# Mutating an antibody Fv against a YhbY family RNA-binding protein

The target is a YhbY family RNA-binding protein from the DPANN group, possibly a single domain of it.

Target sequence: MNLFAAKFQIGKQGVTDGVINSLNNAMKSHRQVRVSVLKSATRNREELKKIAENLKNKIKYKTSCRVIGYTIILIKTK

Starting Fv, numbered sequentially along each chain: VH: QVQLQQSGAELAKPGASVNLSCKASGYTLSITYVHWVKQRPGQGLEWIGYIIPGFDVTSYNQQFKDKATLTADKSSSTAYMQLSRLTYEDSSVYYCARVDIPVEDDGNVEVVWGTGTTVTVSS VL: DVLMTQIPLSLPVSLGDQASISCRSSQNLVNSDGENALEWYLQKPGQSPKLLIYKASERYSGVPDRFSGSGSGTDFTLKISRVEAEDLGVYYCFQDLKDPDTFGSGTKLEIK

Backbone model:
């Protein structure tokens, strides 16, 4: 029952093309991905929201996106 | 064992619609799915679909896409399934199941099934 | 759709027997993390289904250790080392890797 998701991390290098390619690859076989934003990237809530919007806009799948704690959750909508 | 409260039995005529409800609360800092499952008398389980209320996402088995509509009311923590254009083949027990997945500790997943709602379609 | 085939459809046993139930999927159920998206449920007579096993081999909280799951990819097995009366009912495998999610046909564990 959709118990598990692909997991990723974002550190001090931020949102790279490598991260985007990895997310796109994972979403071929996962309905949900989780991206943990490490302390080295930010603990600022506004920066966290900007990172989440950046990920949502750059991945090739349409998703619903929420930030829960310091984790960005992306779920395919179709 | 704890079970989700589901709405009471429905008796309907062919061509009618019914609305089923499932009281399903989520936890803070978790992802909550509400699944719906059909079981005909003496038969196996059929997956209908799910809704993720916090994300406004639904997913349907294509066999049920024109039959079932899944919604949720976050303020009452209630998930709904409407069954439309009822036929005798829709007579079944319908279960909901809540899946709560803590974002930071997905090893503490919780799966809770509802009590089931019997729908009987009869002329 | 992923077809989930269970064998046998009916499994008569005596209490204390070992029981073994097979589930085969028409597609590989290994995700990109190497985990099997396969679950086992038990539905006792007159009850709602209950989760027994997830990730093919992980016991859900409160499930006795006489239940064990094994297998990977397309072939999966549920074993009960010593059947007790409370274990009787219908067992379903379930996949949630590929849309739509699908149940197996069920295996009825009953007293012979």
């Amino acid at each position: 029952m959709n118990l598990f998701a692909a997991k990723f991390q974002i550190g001090k290098q931020g949102v790279t093309d490598g991260v985007i390619n990895s997310l796109n690859n994972a979403m071929k076989s996962h309905r949900q991905v989780r991206v943990s934003v490490l302390k080295s990237a930010t603990r600022n809530r506004e920066e966290l929201k900007k990172i989440a919007e950046n990920l949502k806009n750059k991945i090739k799948y349409k998703t619903s996106c929420r930030v829960i704690g310091y984790t960005i959750i992306l779920i395919k909508t179709k | 064992q704890v079970q989700l409260q589901q709405s009471g039995a429905e008796l309907a005529k062919p061509g009618a619609s019914v609305n089923l409800s499932c009281k399903a609360s989520g936890y803070t800092l978790s992802i909550t799915y509400v699944h719906w499952v059909k079981q005909r008398p003496g038969q196996g389980l059929e997956w209908i679909g799910y809704i993720i209320p916090g994300f406004d996402v639904t997913s349907y088995n294509q066999q049920f896409k024109d039959k079932a509509t899944l919604t949720a009311d976050k303020s009452s923590s209630t998930a709904y399934m409407q069954l439309s254009r009822l036929t005798y083949e829709d007579s079944s027990v319908y279960y909901c199941a809540r899946v709560d997945i803590p974002v930071e500790d997905d090893g503490n997943v919780e799966v809770v099934w509802g009590t089931g709602t019997t729908v009987t379609v009869s002329s | 759709d992923v077809l989930m085939t269970q064998i046998p459809l009916s499994l008569p046993v005596s209490l204390g027997d070992q029981a073994s139930i097979s589930c085969r999927s028409s597609q590989n159920l290994v995700n990109s993390d190497g985990e099997n998206a396969l679950e086992w449920y038990l539905q006792k007579p007159g009850q709602s289904p209950k989760l027994l096993i997830y990730k093919a081999s992980e016991r859900y909280s409160g499930v006795p250790d006489r239940f064990s799951g094994s297998g990977s990819g397309t072939d999966f097995t549920l074993k009960i080392s010593r059947v007790e009366a409370e274990d009787l009912g219908v067992y379903y495998c379930f996949q949630d890797l590929k849309d739509p999610d699908t149940f197996g046909s069920g295996t009825k564990l009953e007293i012979k």

All structures and binding changes here come from a prediction model, and none has been measured.

## VH S30D and VL S32G

What happens to predicted binding with VH S30D and VL S32G is that it stays put. VH S30 only grazes target I68, so little is at stake there. VL S32 hydrogen-bonds to target H30, while glycine makes a backbone bond to target S29 instead. VL D33 picks up a bond to H30, which may compensate.

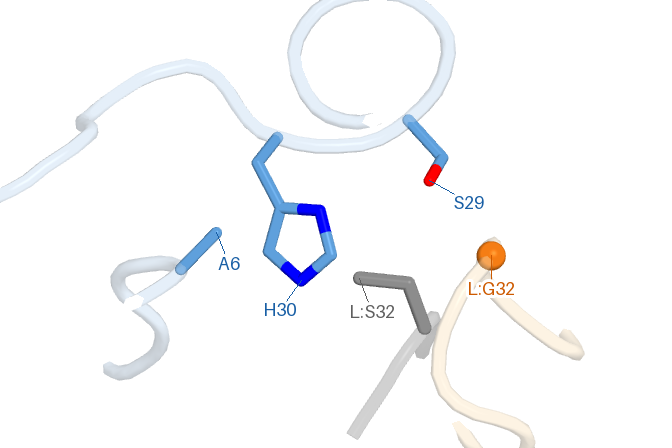
VL S32G near target A6, S29 and H30, with the old side chain gray, the new one orange and the target's residues blue. In every panel, a dashed line is a polar contact in that particular model; a bond that most other predictions lack is treated as absent in the text.

## VL K55L and VL F94Y

VL K55L with VL F94Y vs. the incumbent, still the starting Fv: predicted weaker. Position 55 keeps its contact with target F4, and position 94 with target M1, so the local packing doesn't explain the drop. The loss of the salt bridge from VH D106 to target K7 may contribute.

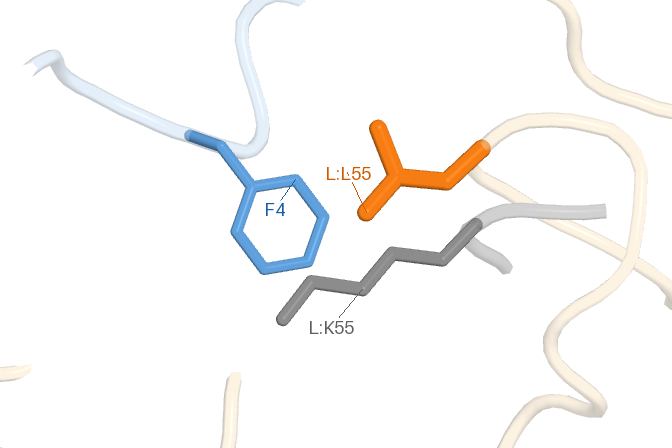
VL K55L beside target F4.

## VH D106E and VL F94Y

Computed against the incumbent, VH D106E with VL F94Y comes out flat for binding. The longer glutamate keeps the salt bridge to target K7 and also reaches target R34, with no net benefit. VL Y94 again sits against target M1. Its tolerance here makes VL K55L the likelier cause of the previous drop, unless the glutamate is masking a cost.

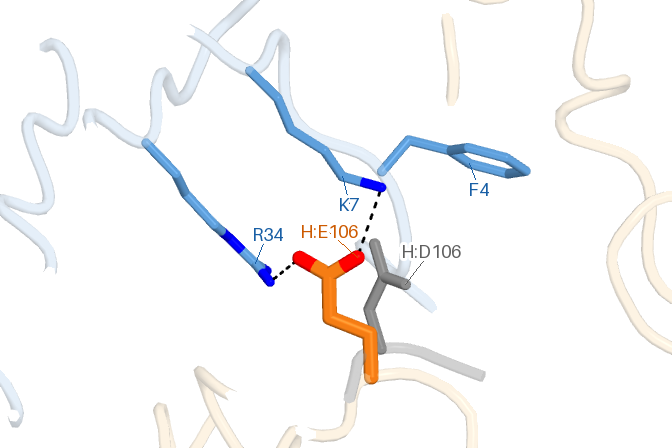
VH D106E with target F4, K7 and R34.

## VH V57R and VL L97A

Basically, VH V57R with VL L97A pushes predicted binding downward. VH V57 rests on target I75. Arginine keeps that contact and adds target T77, but brings a positive charge close to target R31, so repulsion is a plausible cause. VL A97 also gives up leucine's glancing contacts with target S29 and R31.

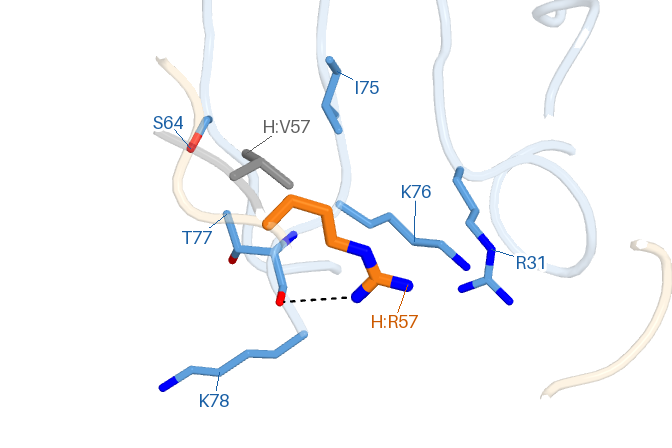
VH V57R near target R31, I75 and T77.

## VH F55P and VL E39D

With VH F55P and VL E39D, predicted binding goes down sharply, and the model can't place the Fv reliably. In the incumbent, VH F55 lies across target S64, R66, I68, I73 and I75, and its backbone bonds to S64. Proline lacks both the aromatic ring and the backbone NH. VL E39 bonds to the backbone of target M1, which a shorter aspartate may not reach. Either could be responsible.

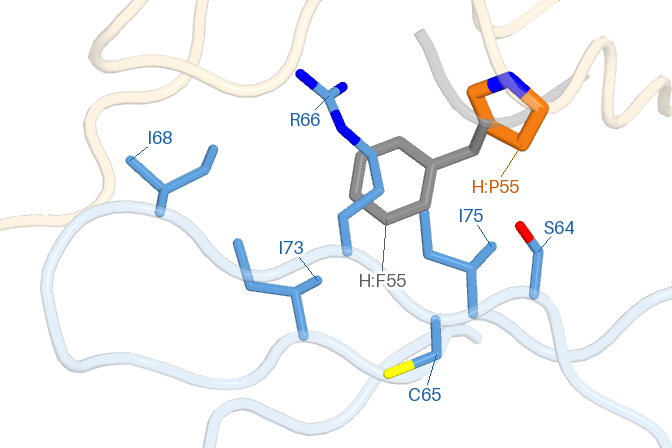
VH F55P against target S64, R66, I68, I73 and I75.

## VL D33S and VL D99S

VL D33S with VL D99S vs. the incumbent: predicted stronger. VL D33 only brushes target A5, A6, K7 and H30, whereas serine hydrogen-bonds to H30. VL S99 gives up a salt bridge to target R31, which is evidently affordable, perhaps because VL D101 also pairs with that arginine. A small neutral donor may simply fit better beside H30. Both serines are carried forward.

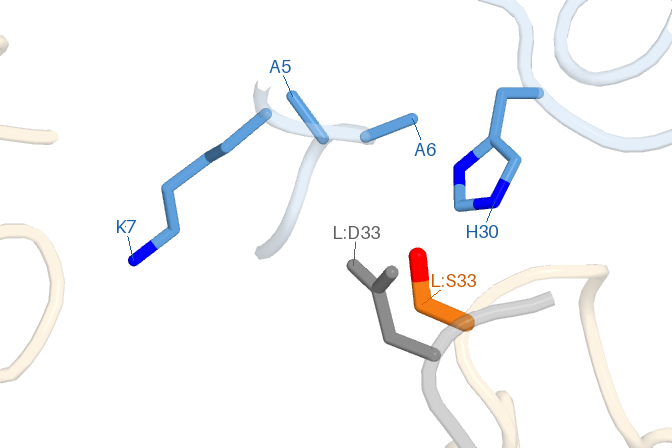
VL D33S near target A5, A6, K7 and H30.

## VH V111D and VL D96Y

For VH V111D with VL D96Y, the computed outcome against the new incumbent is negative for binding. VL D96 hydrogen-bonds to the backbone of target M1 and N2. Tyrosine keeps the N2 bond and leans on N2 and L3, but loses M1. VH D111 trades a light touch on target L3 for one on M1. Ring bulk or a charge beside these greasy residues could each be costly.

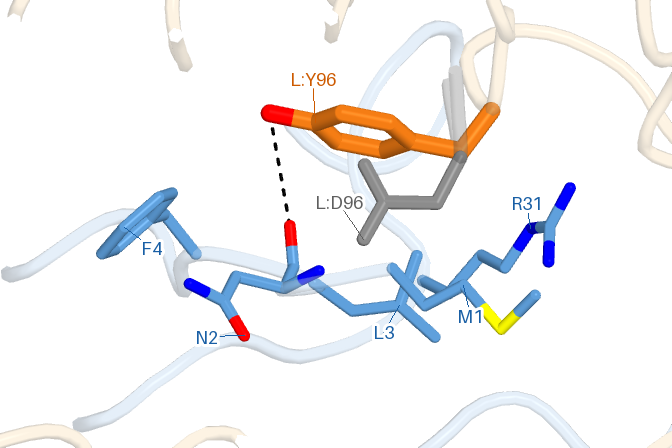
VL D96Y with target M1, N2, L3, F4 and R31.

## VL N31L and VL D96M

Basically, VL N31L with VL D96M leaves predicted binding where it was. VL L31 keeps its contact with target H30 and adds F4. VL M96 exchanges the hydrogen bonds to target M1 and N2 for nonpolar contact with M1, L3 and F4. Those bonds therefore look replaceable, with packing perhaps making up the difference.

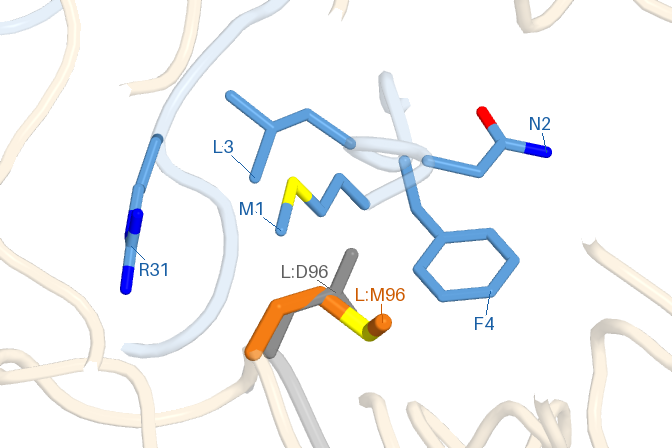
VL D96M among target M1, N2, L3, F4 and R31.

## VH N108D and VL A37V

What predicted binding does with VH N108D and VL A37V is hold steady. VH 108 makes no lasting target contact as either residue. VL 37 touches target F4 as both alanine and valine, so the extra methyl groups seem to fit without adding much.

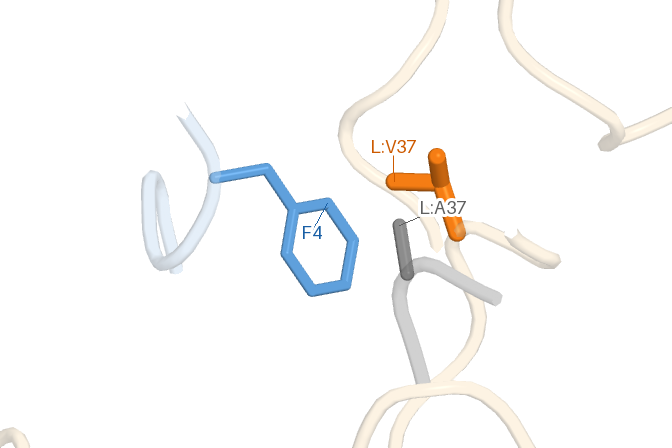
VL A37V next to target F4.

## VH D106S and VL K55F

VH D106S with VL K55F vs. the incumbent: predicted weaker. VH S106 loses the salt bridge to target K7, although VH D105 takes it over. VL F55 contacts target F4, just as lysine does. Both hydrophobic replacements for VL K55 have now accompanied a drop, but both variants also lose the VH D106 bridge, so the cause stays open.

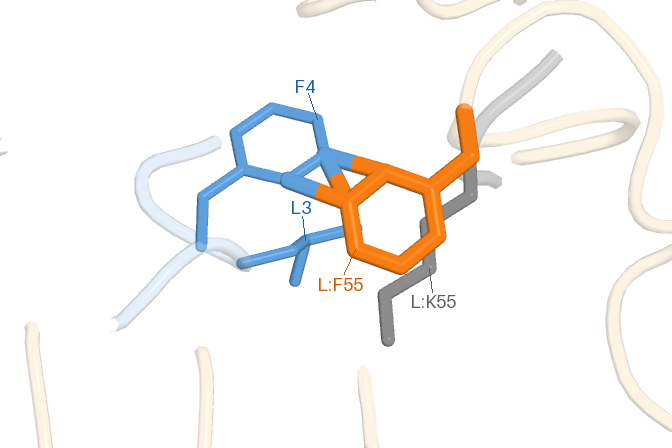
VL K55F near target L3 and F4.

## VH D56R and VL N31D

Computed against the incumbent, VH D56R with VL N31D is negative for binding. VH D56 forms a salt bridge with target R66, while arginine finds no stable partner, as you would expect from reversing the charge. VL D31 gains a hydrogen bond to target H30, but VL S33 loses its own. The broken salt bridge is the more obvious suspect.

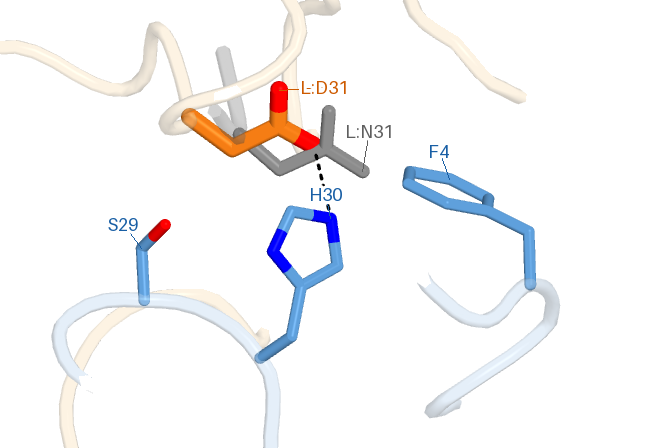
VL N31D with target F4, S29 and H30.

## VH F55Y and VL N31D

Basically, VH F55Y with VL N31D sends predicted binding downward. VH Y55 keeps target R66 and I75 but loses S64 and I73, and the salt bridge from VH D56 to R66 goes too. The added hydroxyl may fit this patch poorly. VL D31, now against target S29 instead of H30, appears in both of these setbacks and could share the blame.

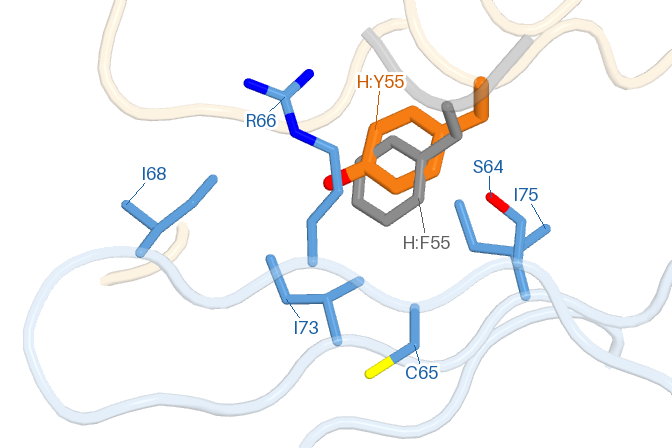
VH F55Y over target S64, R66, I73 and I75.

## VH I31Y and VH G107I

With VH I31Y and VH G107I, predicted binding goes up. VH 31 moves from target I73 to I68, and VH I101 takes up I73, so the ring may help cover this hydrophobic strand surface. VH 107 has no persistent target contact either way, but replacing glycine could restrict CDR-H3, where VH E104 gains a backbone bond to target R34. Both mutations join the incumbent.

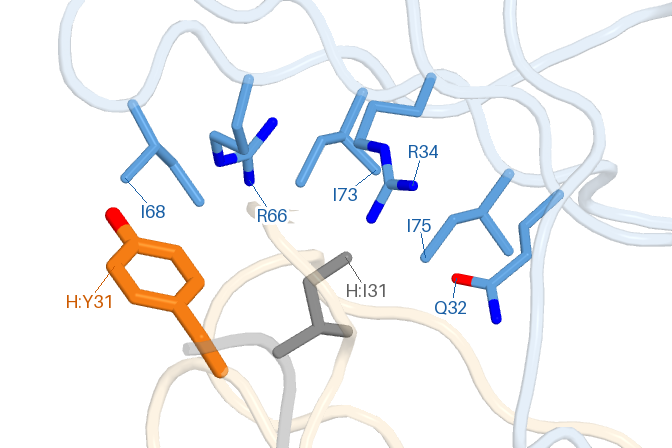
VH I31Y near target R66, I68, I73 and I75.

## VH E104S and VH N108K

VH E104S with VH N108K vs. that updated incumbent: predicted stronger. VH 104 bonds to target R34 through its backbone before and after, and VH 108 stays off the target, so direct contacts don't explain the gain. The loop may settle differently, since VH I101 now reaches target I75 and VH P102 reaches target Q32. Both mutations are kept.

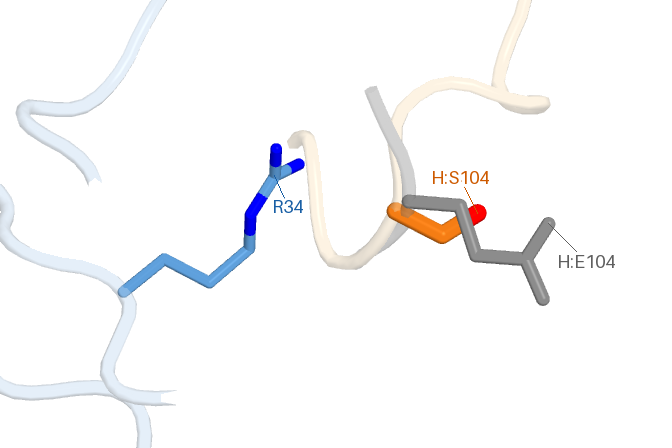
VH E104S beside target R34.

## VH P102L and VL S32R

The computed outcome for VH P102L with VL S32R is strongly negative for binding, with no dependable bound arrangement. In the incumbent, VH P102 nestles against target F4 and Q32, and its backbone bonds to R34. Leucine would loosen that turn. VL S32 bonds to target S29 and H30, where glycine was tolerated but arginine may be too bulky. The two effects can't be separated.

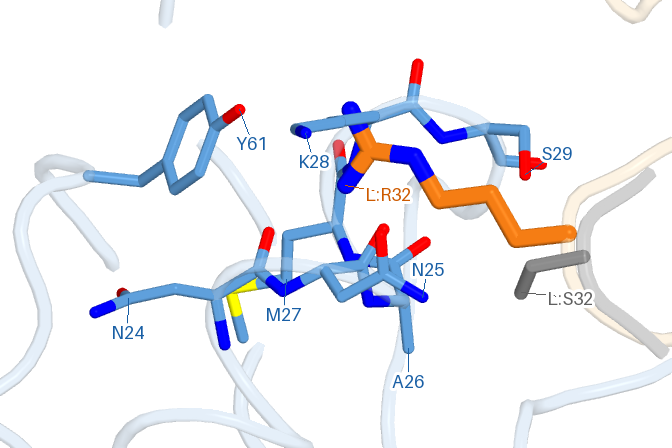
VL S32R laid onto the earlier design's pose, near target N25, K28 and S29.

## VH F55V and VH V99L

Basically, VH F55V with VH V99L drives predicted binding far downward, and the Fv shifts on the target. VH V55 retains target S64 and I75 but loses R66, I73 and the backbone bond to S64. VH L99 touches target L3 as valine does, though its bulk could contribute to the shift. Every VH F55 replacement tried has accompanied a drop, which suggests phenylalanine matters, although none was tested alone.

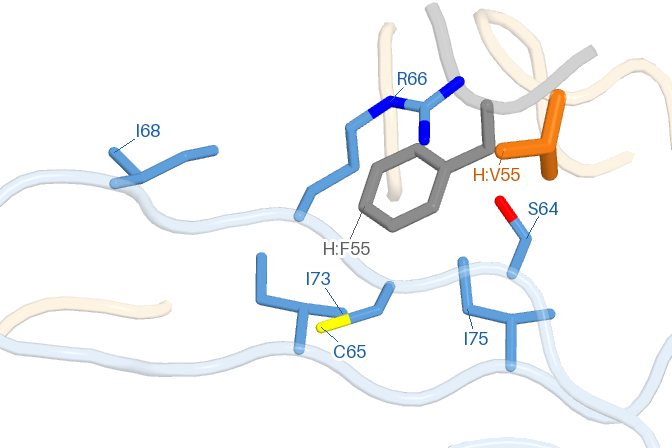
VH F55V against target S64, R66, I73 and I75.

## What this target wants

The best design carries VH I31Y, E104S, G107I and N108K with VL D33S and D99S. It is predicted to bind far better than the starting Fv, with a confidently modelled interface.

Final sequence: VH: QVQLQQSGAELAKPGASVNLSCKASGYTLSYTYVHWVKQRPGQGLEWIGYIIPGFDVTSYNQQFKDKATLTADKSSSTAYMQLSRLTYEDSSVYYCARVDIPVSDDIKVEVVWGTGTTVTVSS VL: DVLMTQIPLSLPVSLGDQASISCRSSQNLVNSSGENALEWYLQKPGQSPKLLIYKASERYSGVPDRFSGSGSGTDFTLKISRVEAEDLGVYYCFQDLKSPDTFGSGTKLEIK

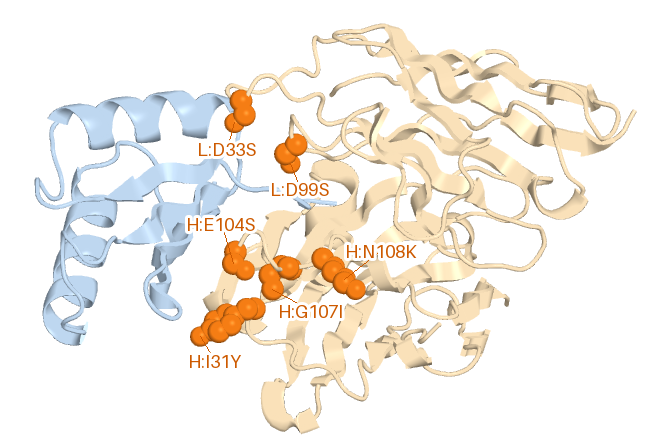
The final complex, with the target pale blue, the binder pale orange and side chains that differ from the start as orange spheres.

The predictions favor hydrophobic cover over target I68, I73 and I75, supplied by phenylalanine at VH 55, tyrosine at VH 31, and VH I52, I101 and V103. The target's N-terminal M1, L3 and F4 sit between the chains, with nonpolar contacts from VH V99, VH W113, VL Y54 and VL F94, and backbone hydrogen bonds from VL E39 and D96.

Acidic side chains suit the surrounding positive charges: VH D56 for target R66, VH D105 for target K7 and R34, and VL D101 for target R31. More acid isn't automatically better, since improving variants remove VL D33, VL D99 and VH E104. Target S29 and H30 are well served by small polar residues at VL 32 and 33, and CDR-H3 meets target R34 through its backbone at VH P102 and S104.

The predictions argue against replacing VH F55, VH P102 or VL K55, and against arginine at VH 56, VH 57 or VL 32. Since all mutations came in pairs, each of these single-position preferences remains an inference.